# Mutating a minibinder against a bacterial deaminase-reductase domain protein

The target is a bacterial bifunctional deaminase-reductase C-terminal domain-containing protein.

Target sequence: MSIKFIAIAAVSLDGKIAKHKNHPSDWTSKEDKKMMKGLLNKCDVVLVGNNTYKTAREHLSKINCIIFTKSVNKPVKKSENLLLANPDKVDIKKLIARHGYKTVAILGGAQTYTYCLRNGMFDELYLTIEPIVFGKGIGLFDGIADGIKKFKLTSVKSLNKKGSVVLRYKTGSTHQKL

Starting binder sequence: DPEVRLSREQQAELRRLVEARDVAGGRAFFERHAENFKNFPGLSPNSPAFKGGSPERIVRQMERALRLAEMADQ

Backbone model:
């Protein structure tokens, strides 16, 4: 069964997703939030880091979530729609398959995006760029796994008249040996 | 490991509901058979993902339930 992984992120002009780990996402445009909600409604489950879940909770209350946390060794059902899982202890792809999920949204934070990119769980990216600068903050990724990862741009659209833009990328899935 | 166990008749009914995209029928099916789905997030009729779900999400949950039942038969 083929599982599709769709990452959804908003960044400042200087590539930041937050000022700090507890910074809420209230700085993104309403058009970005509307697009995100539409994408989440098309997905079976959301992969999300624990800190990001806490700040995005109102958007995720009626959506199946796998929350990444190191505080558990085995998956734990937290509620009717929430599952805790430790990506260091559990094969997340197998967990997703066992639950019958086919379309997976990836929300942050940076460690969650990075884990998914490193593990072949990152097929598409919807990247909103907001016309603001943080200067300092948390980047979209927390390091690069092995070498440079390349993406193909498939769409560029303005979200509003205030300078918010969404880019759509697909991963270059070709692994070149030699 | 948790399983979704449905009879052949229940699977055939669920398959018809999926093909028809019958949201009301799907909701009633999950309510009638809630015990069969209690171990999987979002498949319980009392789940927030189910109660507040759009028609499209309910159809996807029916498709998921059918996949889980078919996987259990393998």
């Amino acid at each position: 069964m083929s599982i599709k992984f769709i990452a959804i992120a908003a960044v400042s002009l200087d590539g930041k997703i937050a000022k700090h780990k507890n910074h809420p996402s209230d700085w993104t445009s309403k058009e970005d939030k509307k697009m995100m909600k539409g994408l989440l409604n098309k997905c079976d489950v959301v992969l999300v880091g624990n800190n990001t879940y806490k700040t995005a909770r109102e958007h995720l209350s009626k959506i199946n979530c796998i929350i990444f946390t190191k505080s558990v060794n085995k998956p734990v059902k937290k509620s009717e729609n929430l599952l805790l899982a430790n990506p260091d202890k559990v094969d997340i792809k197998k967990l997703i398959a066992r639950h019958g999920y086919k379309t997976v949204a990836i929300l942050g934070g940076a460690q969650t995006y990075t884990y998914c990119l490193r593990n072949g769980m990152f097929d598409e990216l919807y990247l909103t760029i907001e016309p603001i600068v943080f200067g300092k903050g948390i980047g979209l990724f927390d390091g690069i796994a092995d070498g440079i990862k390349k993406f193909k741009l498939t769409s560029v659209k303005s979200l509003n008249k205030k300078g918010s833009v969404v880019l759509r990328y697909k991963t270059g899935s070709t692994h070149q040996k030699l | 490991d948790p399983e979704v166990r449905l009879s052949r008749e229940q699977q055939a009914e669920l398959r018809r509901l999926v093909e028809a995209r019958d949201v009301a029928g799907g909701r009633a099916f999950f309510e009638r058979h809630a015990e069969n789905f209690k171990n999987f997030p979002g498949l319980s009729p009392n789940s927030p993902a189910f109660k507040g779900g759009s028609p499209e999400r309910i159809v996807r949950q029916m498709e998921r339930a059918l996949r889980l039942a078919e996987m259990a038969d393998q």

All structures and binding effects here are model predictions, so experiments might show something different.

## Round 1: D1E/R57L

With D1E/R57L on the binder, predicted affinity falls far below that of the starting design, which remains the parent sequence. Binder Asp1 only grazes target Arg98, while Arg57, on the binder's third helix, hydrogen-bonds to target Asn41. A leucine side chain cannot make that bond, a plausible cause, though the variant has no reliable pose to inspect.

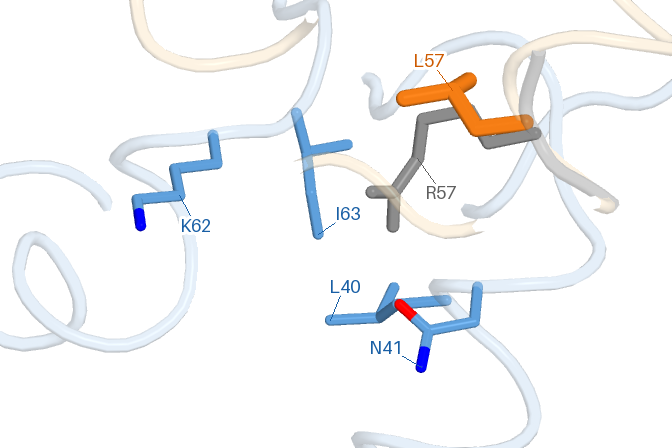
R57L overlaid on the parent pose near target Leu40, Asn41, Lys62 and Ile63, with the old side chain gray, the new one orange and target residues blue. Dashes in these pictures mark polar contacts in a single prediction; the text goes by what most predictions agree on, which may be fewer bonds.

## Round 2: S44G/L68H

The S44G/L68H variant is predicted to bind much less tightly than the parent sequence and is dropped. Binder Ser44, in a loop, brushes target Glu80, and Leu68, on helix 3, rests against target His99 and Gly100. A polar histidine may fit that spot poorly, or glycine may loosen the loop; the variant's placement is too uncertain to tell.

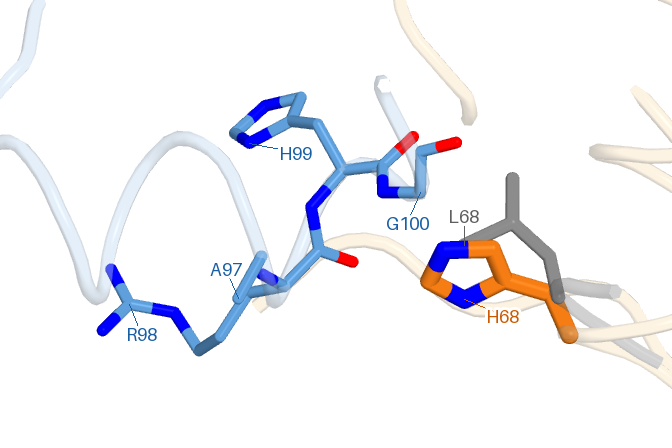
L68H beside target Ala97, Arg98, His99 and Gly100.

## Round 3: P41M/L68N

Modeled next is P41M/L68N, which appears to impair binding severely and is not kept. In the parent sequence, loop residue Pro41 lies against target Asn81 and His99, and Leu68 also meets that histidine. No dependable pose emerges. Both polar replacements of binder Leu68 accompany large losses, suggesting a nonpolar preference, though neither is tested alone.

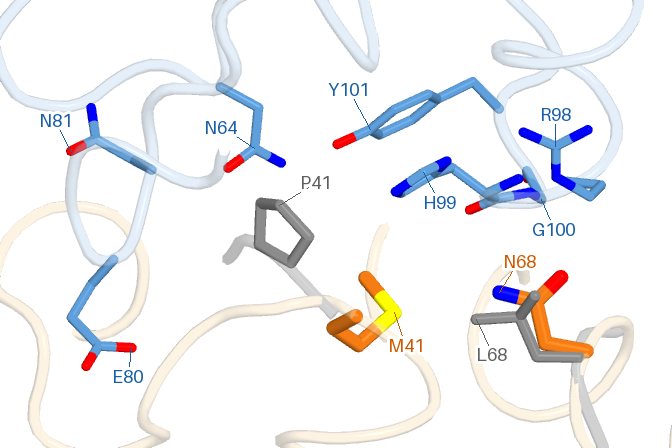
P41M/L68N overlaid on the parent pose near target Asn81, His99 and Gly100.

## Round 4: F40M/R57K/L68F

Given F40M/R57K/L68F, the model expects greatly diminished binding, so the parent sequence stands. Binder Phe40, in the loop, and Leu68 both contact target His99, and Arg57 bonds to target Asn41. The mutations preserve nonpolar character or charge, yet the binder cannot be placed reliably, so shape and reach probably matter too.

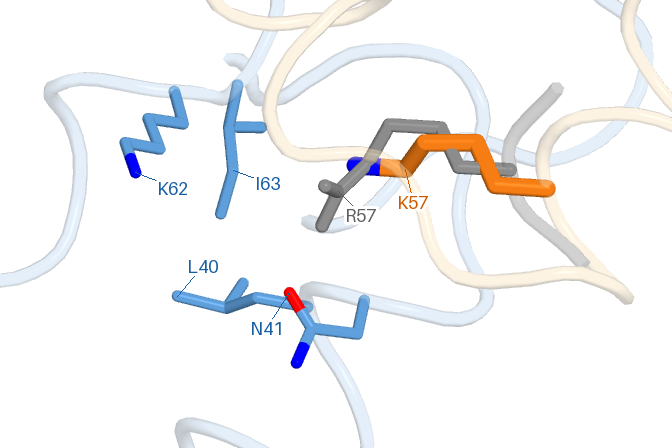
R57K beside target Leu40, Asn41, Lys62 and Ile63.

## Round 5: R57H/R60W/R64W

In this model, R57H/R60W/R64W leaves the binder far worse at binding, and it is discarded. Along helix 3, Arg57 bonds to target Asn41, Arg60 bonds to the Asn41 backbone and forms a salt bridge with target Asp44, and Arg64 bonds to target Tyr101 and the His99 backbone. Aromatic rings probably cannot reproduce this network of long, charged hydrogen-bond donors.

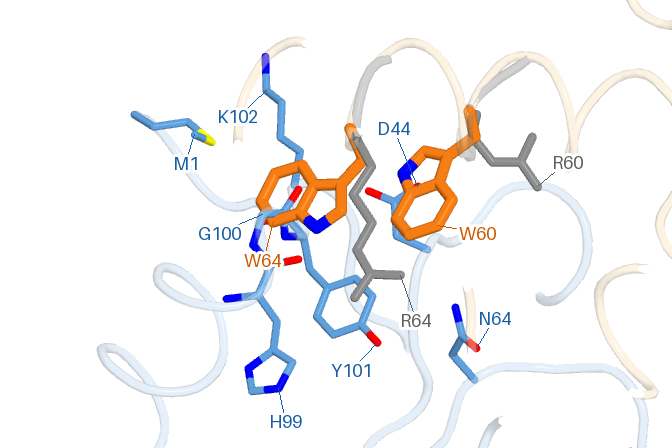
R60W/R64W overlaid on the parent pose near target Asp44, His99 and Tyr101.

## Round 6: P41I/A49V/R60T

With P41I/A49V/R60T, predicted affinity roughly matches that of the parent sequence, which is retained. Binder Thr60 loses the salt bridge and scarcely reaches target Asp44. In the binder loop, Ile41 leaves target His99 but contacts Asn64, Lys77, Glu80, Asn81 and Leu82, while Val49 keeps target Ile63 and adds Asn64. Binder Asp1 also pairs with target Arg98. These gains may offset the loss of arginine.

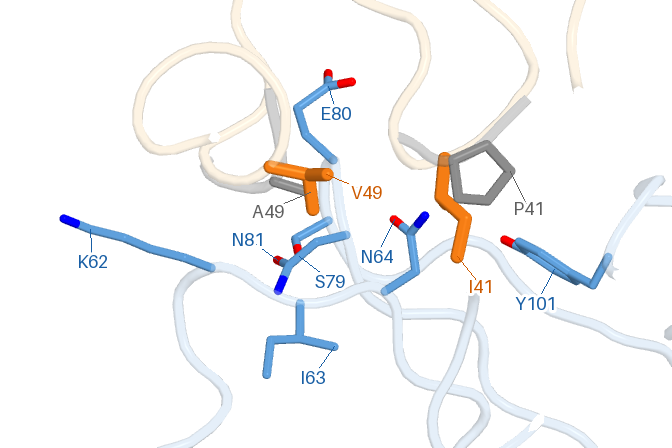
P41I/A49V beside target Ile63, Asn64, Glu80 and Asn81.

## Round 7: R60Y/R64K

The R60Y/R64K variant is computed to bind far less tightly and is set aside without a credible pose. Binder Tyr60 cannot form a salt bridge with target Asp44. Lys64 keeps its charge but lacks arginine's branched tip, which may be needed to bond with both target His99 and Tyr101.

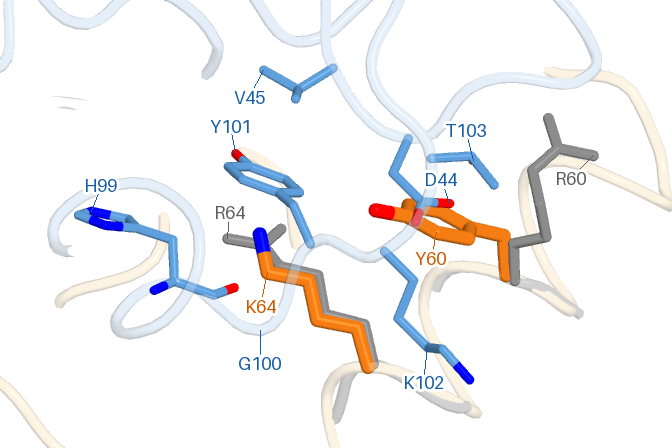
R60Y/R64K overlaid on the parent pose near target Asp44, His99 and Tyr101.

## Round 8: P41F/R64T

When modeled, P41F/R64T appears to weaken binding sharply, leaving the parent sequence in place. Threonine is probably too short for binder Arg64's contacts with target His99, Gly100 and Tyr101. Phenylalanine might also crowd the site of binder Pro41 by target Asn81, although the variant carrying the smaller isoleucine holds up.

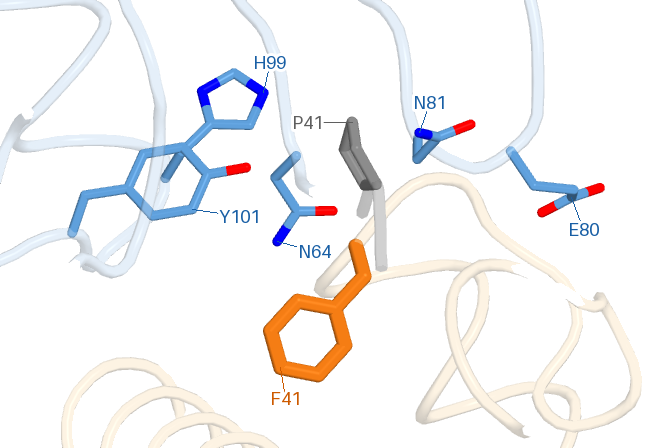
P41F overlaid on the parent pose near target Glu80, Asn81 and His99.

## Round 9: A49P/R57Q

Given A49P/R57Q, the model expects improved binding, and this becomes the parent sequence. Where binder Arg57 bonds only to target Asn41, Gln57 bonds to the backbone of target Leu40, Asn41 and Cys43. Its amide can both donate and accept hydrogen bonds, which suits exposed backbone.

Binder Pro49 trades alanine's contact with target Ile63 for light touches on Lys62 and Asn64. Binder Ser54 gains a bond to target Asn41, binder Asp1 pairs with target Arg98, and binder Arg60 moves its backbone bond from target Asn41 to Lys42. Proline may also stiffen the loop, so neither mutation takes sole credit.

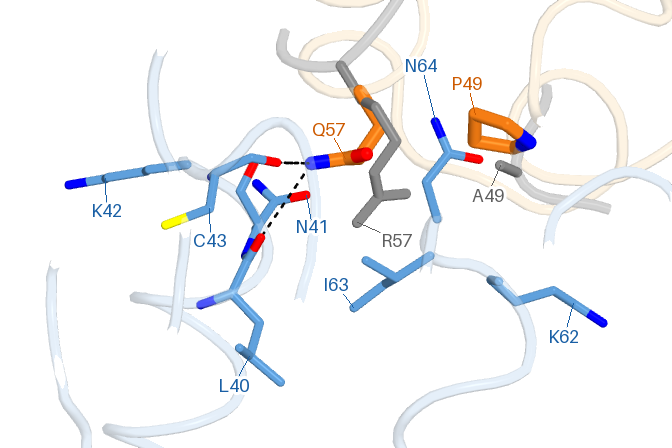
A49P/R57Q beside target Leu40, Asn41, Cys43, Lys62 and Asn64.

## Round 10: Q57V/R60A/R67Y

In this model, Q57V/R60A/R67Y makes binding much worse and is rejected. Valine and alanine cannot supply the side-chain hydrogen bonds of binder Gln57 and Arg60. Arg67, also on helix 3, bonds to the target Gly100 backbone and now shares target Asp44 with Arg60. Replacing both arginines probably leaves that charge without a partner.

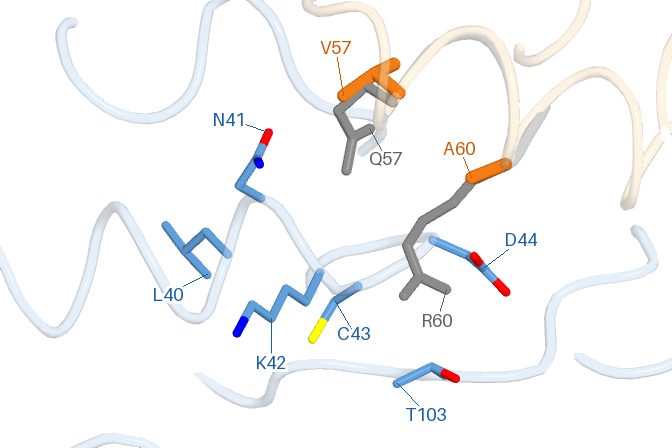
Q57V/R60A overlaid on the parent pose near target Asn41, Lys42, Cys43 and Asp44.

## Round 11: N36I/N39Y

With N36I/N39Y, predicted affinity is about level with the parent sequence, which stays. Binder position 36, on helix 2, has no lasting target contact either way, and loop residue Tyr39 adds only a slight touch on target Lys77. Nearby changes may cancel: binder Gly42 and Ser44 gain bonds to target Asn64 and Glu80, while binder Pro41 and Pro48 lose target His99 and Lys62.

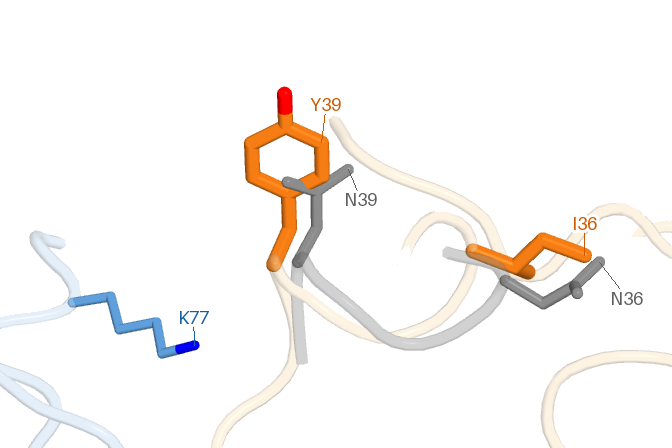
N36I/N39Y with target Lys77.

## Round 12: Q57N/R67M

The Q57N/R67M variant is predicted to bind much more weakly and is not carried forward. Binder Asn57 keeps the amide but is a carbon shorter, perhaps too short for the target's Leu40 to Cys43 backbone. Met67 lacks arginine's means of engaging target Asp44 and Gly100. Either could explain the loss, and there is no trustworthy pose to check.

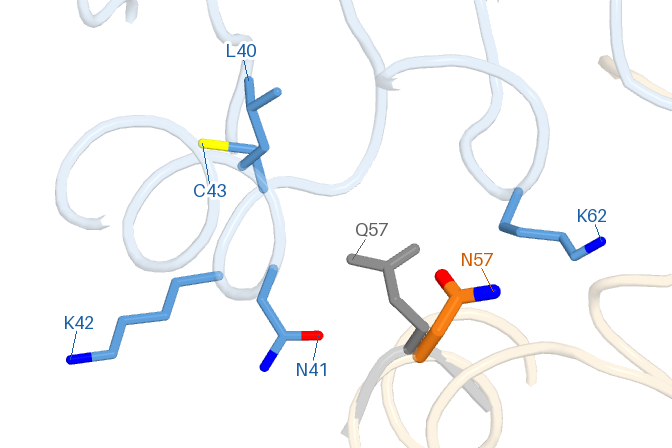
Q57N overlaid on the parent pose near target Leu40, Asn41 and Cys43.

## Round 13: P48G/R64L/R67Y

Modeled here is P48G/R64L/R67Y, which appears to impair binding heavily, so the parent sequence is unchanged. Glycine removes the binder Pro48 ring that meets target Lys62 and Asn81. The other mutations remove the arginines that bond to the target's His99 to Tyr101 stretch. Loop and helix plausibly both lose their hold.

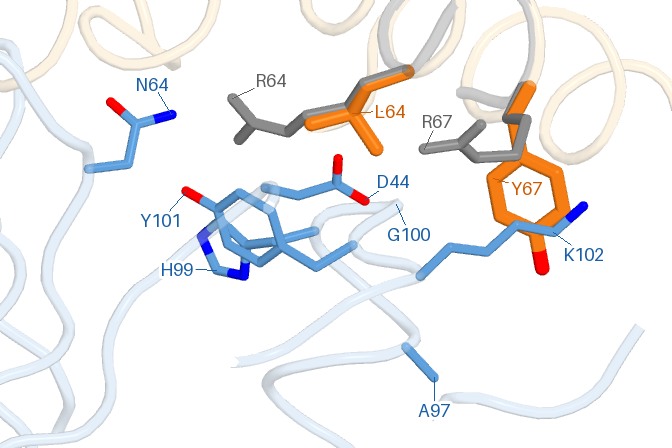
R64L/R67Y overlaid on the parent pose near target Asp44, His99, Gly100 and Tyr101.

## Round 14: Q10E/N39Y/V59I

Given Q10E/N39Y/V59I, the model expects better binding, and all three mutations enter the parent sequence. They sit on binder helix 1, the loop and helix 3, respectively, and none holds a steady target contact before or after. The contacts do not explain the gain. N39Y also appears in the neutral round 11 and cannot be singled out.

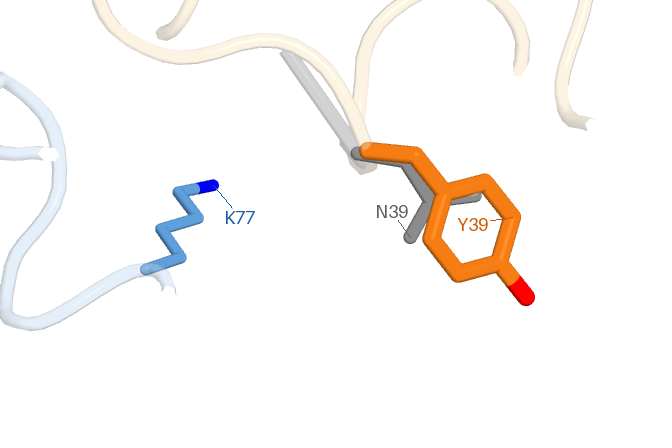
N39Y with target Lys77.

## Round 15: P2R/P41R/Q57E

In this model, P2R/P41R/Q57E leaves binding far poorer, with no settled pose, and is dropped. Binder Pro2 has no lasting target contact, while Pro41 nestles against target Asn81, Leu83 and His99, where a long, charged arginine may fit badly. Binder Glu57 keeps glutamine's shape but normally cannot donate hydrogen bonds to backbone carbonyls.

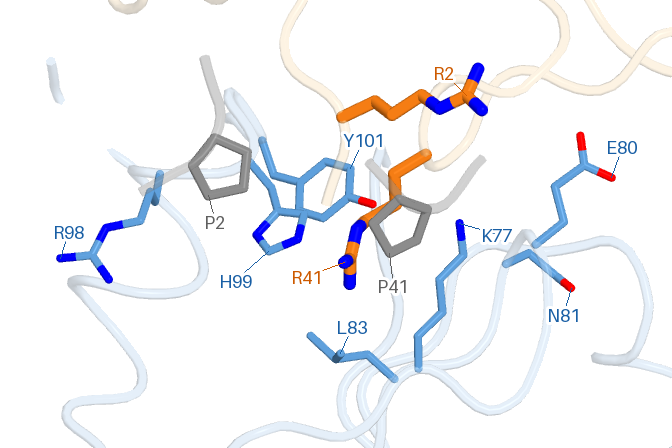
P2R/P41R with target Asn81, Leu83, Arg98 and His99.

## Round 16: K38A/F50L

With K38A/F50L, predicted affinity rises above that of the parent sequence, and both mutations are kept. Binder residue 38, on helix 2, bonds to target Lys77 through its backbone, so alanine preserves the bond. Neither Phe50 nor Leu50 in the loop steadily contacts the target. Binder Pro49 settles against target Asn64, while binder Pro41 and Pro48 lose target Asn81. Removing a positive charge near Lys77 may ease repulsion, but the contacts leave the cause unclear.

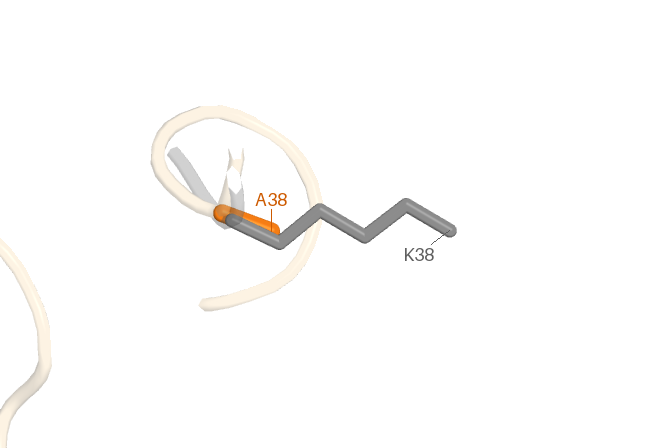
K38A, with no target residue close enough to be drawn.

## The final design

The best design overall carries Q10E/K38A/N39Y/A49P/F50L/R57Q/V59I. It is predicted to bind far better than the start, with a confidently modeled interface.

Final binder sequence: DPEVRLSREEQAELRRLVEARDVAGGRAFFERHAENFAYFPGLSPNSPPLKGGSPEQIIRQMERALRLAEMADQ

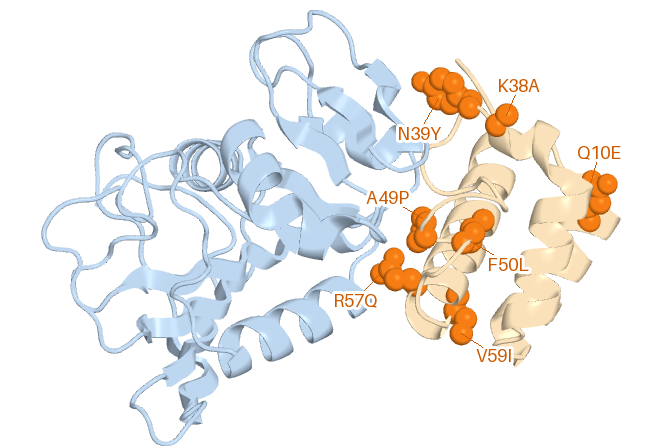
The whole final complex, with the target pale blue, the binder pale orange and side chains that differ from the start as orange spheres.

## What this target wants from a binder

The predictions favor long hydrogen-bonding side chains on binder helix 3, largely aimed at target backbone. Gln57 engages target Leu40, Asn41 and Cys43, Arg60 and Arg67 pair with target Asp44, and Arg64 bonds to target His99 and Tyr101. Nonpolar binder residues Phe40, Pro41 and Leu68 surround target His99.

They also favor a close-fitting loop, with binder Pro48 and Pro49 against target Lys62 and Asn64. Small residues suffice at binder Ala38 and Gly42, whose backbones bond to target Lys77 and Glu80.

Because no mutation is tested alone, the cautions are inferences. Every variant replacing binder Arg64, Arg67 or Leu68 is predicted to be much worse, as is every one with a residue other than glutamine or arginine at position 57. Loss of Pro41 or Arg60 is tolerated only in P41I/A49V/R60T, where new contacts appear. The predictions therefore favor keeping the reach and hydrogen-bond donors of helix 3, and avoiding short, aromatic or acidic substitutes for its polar anchors.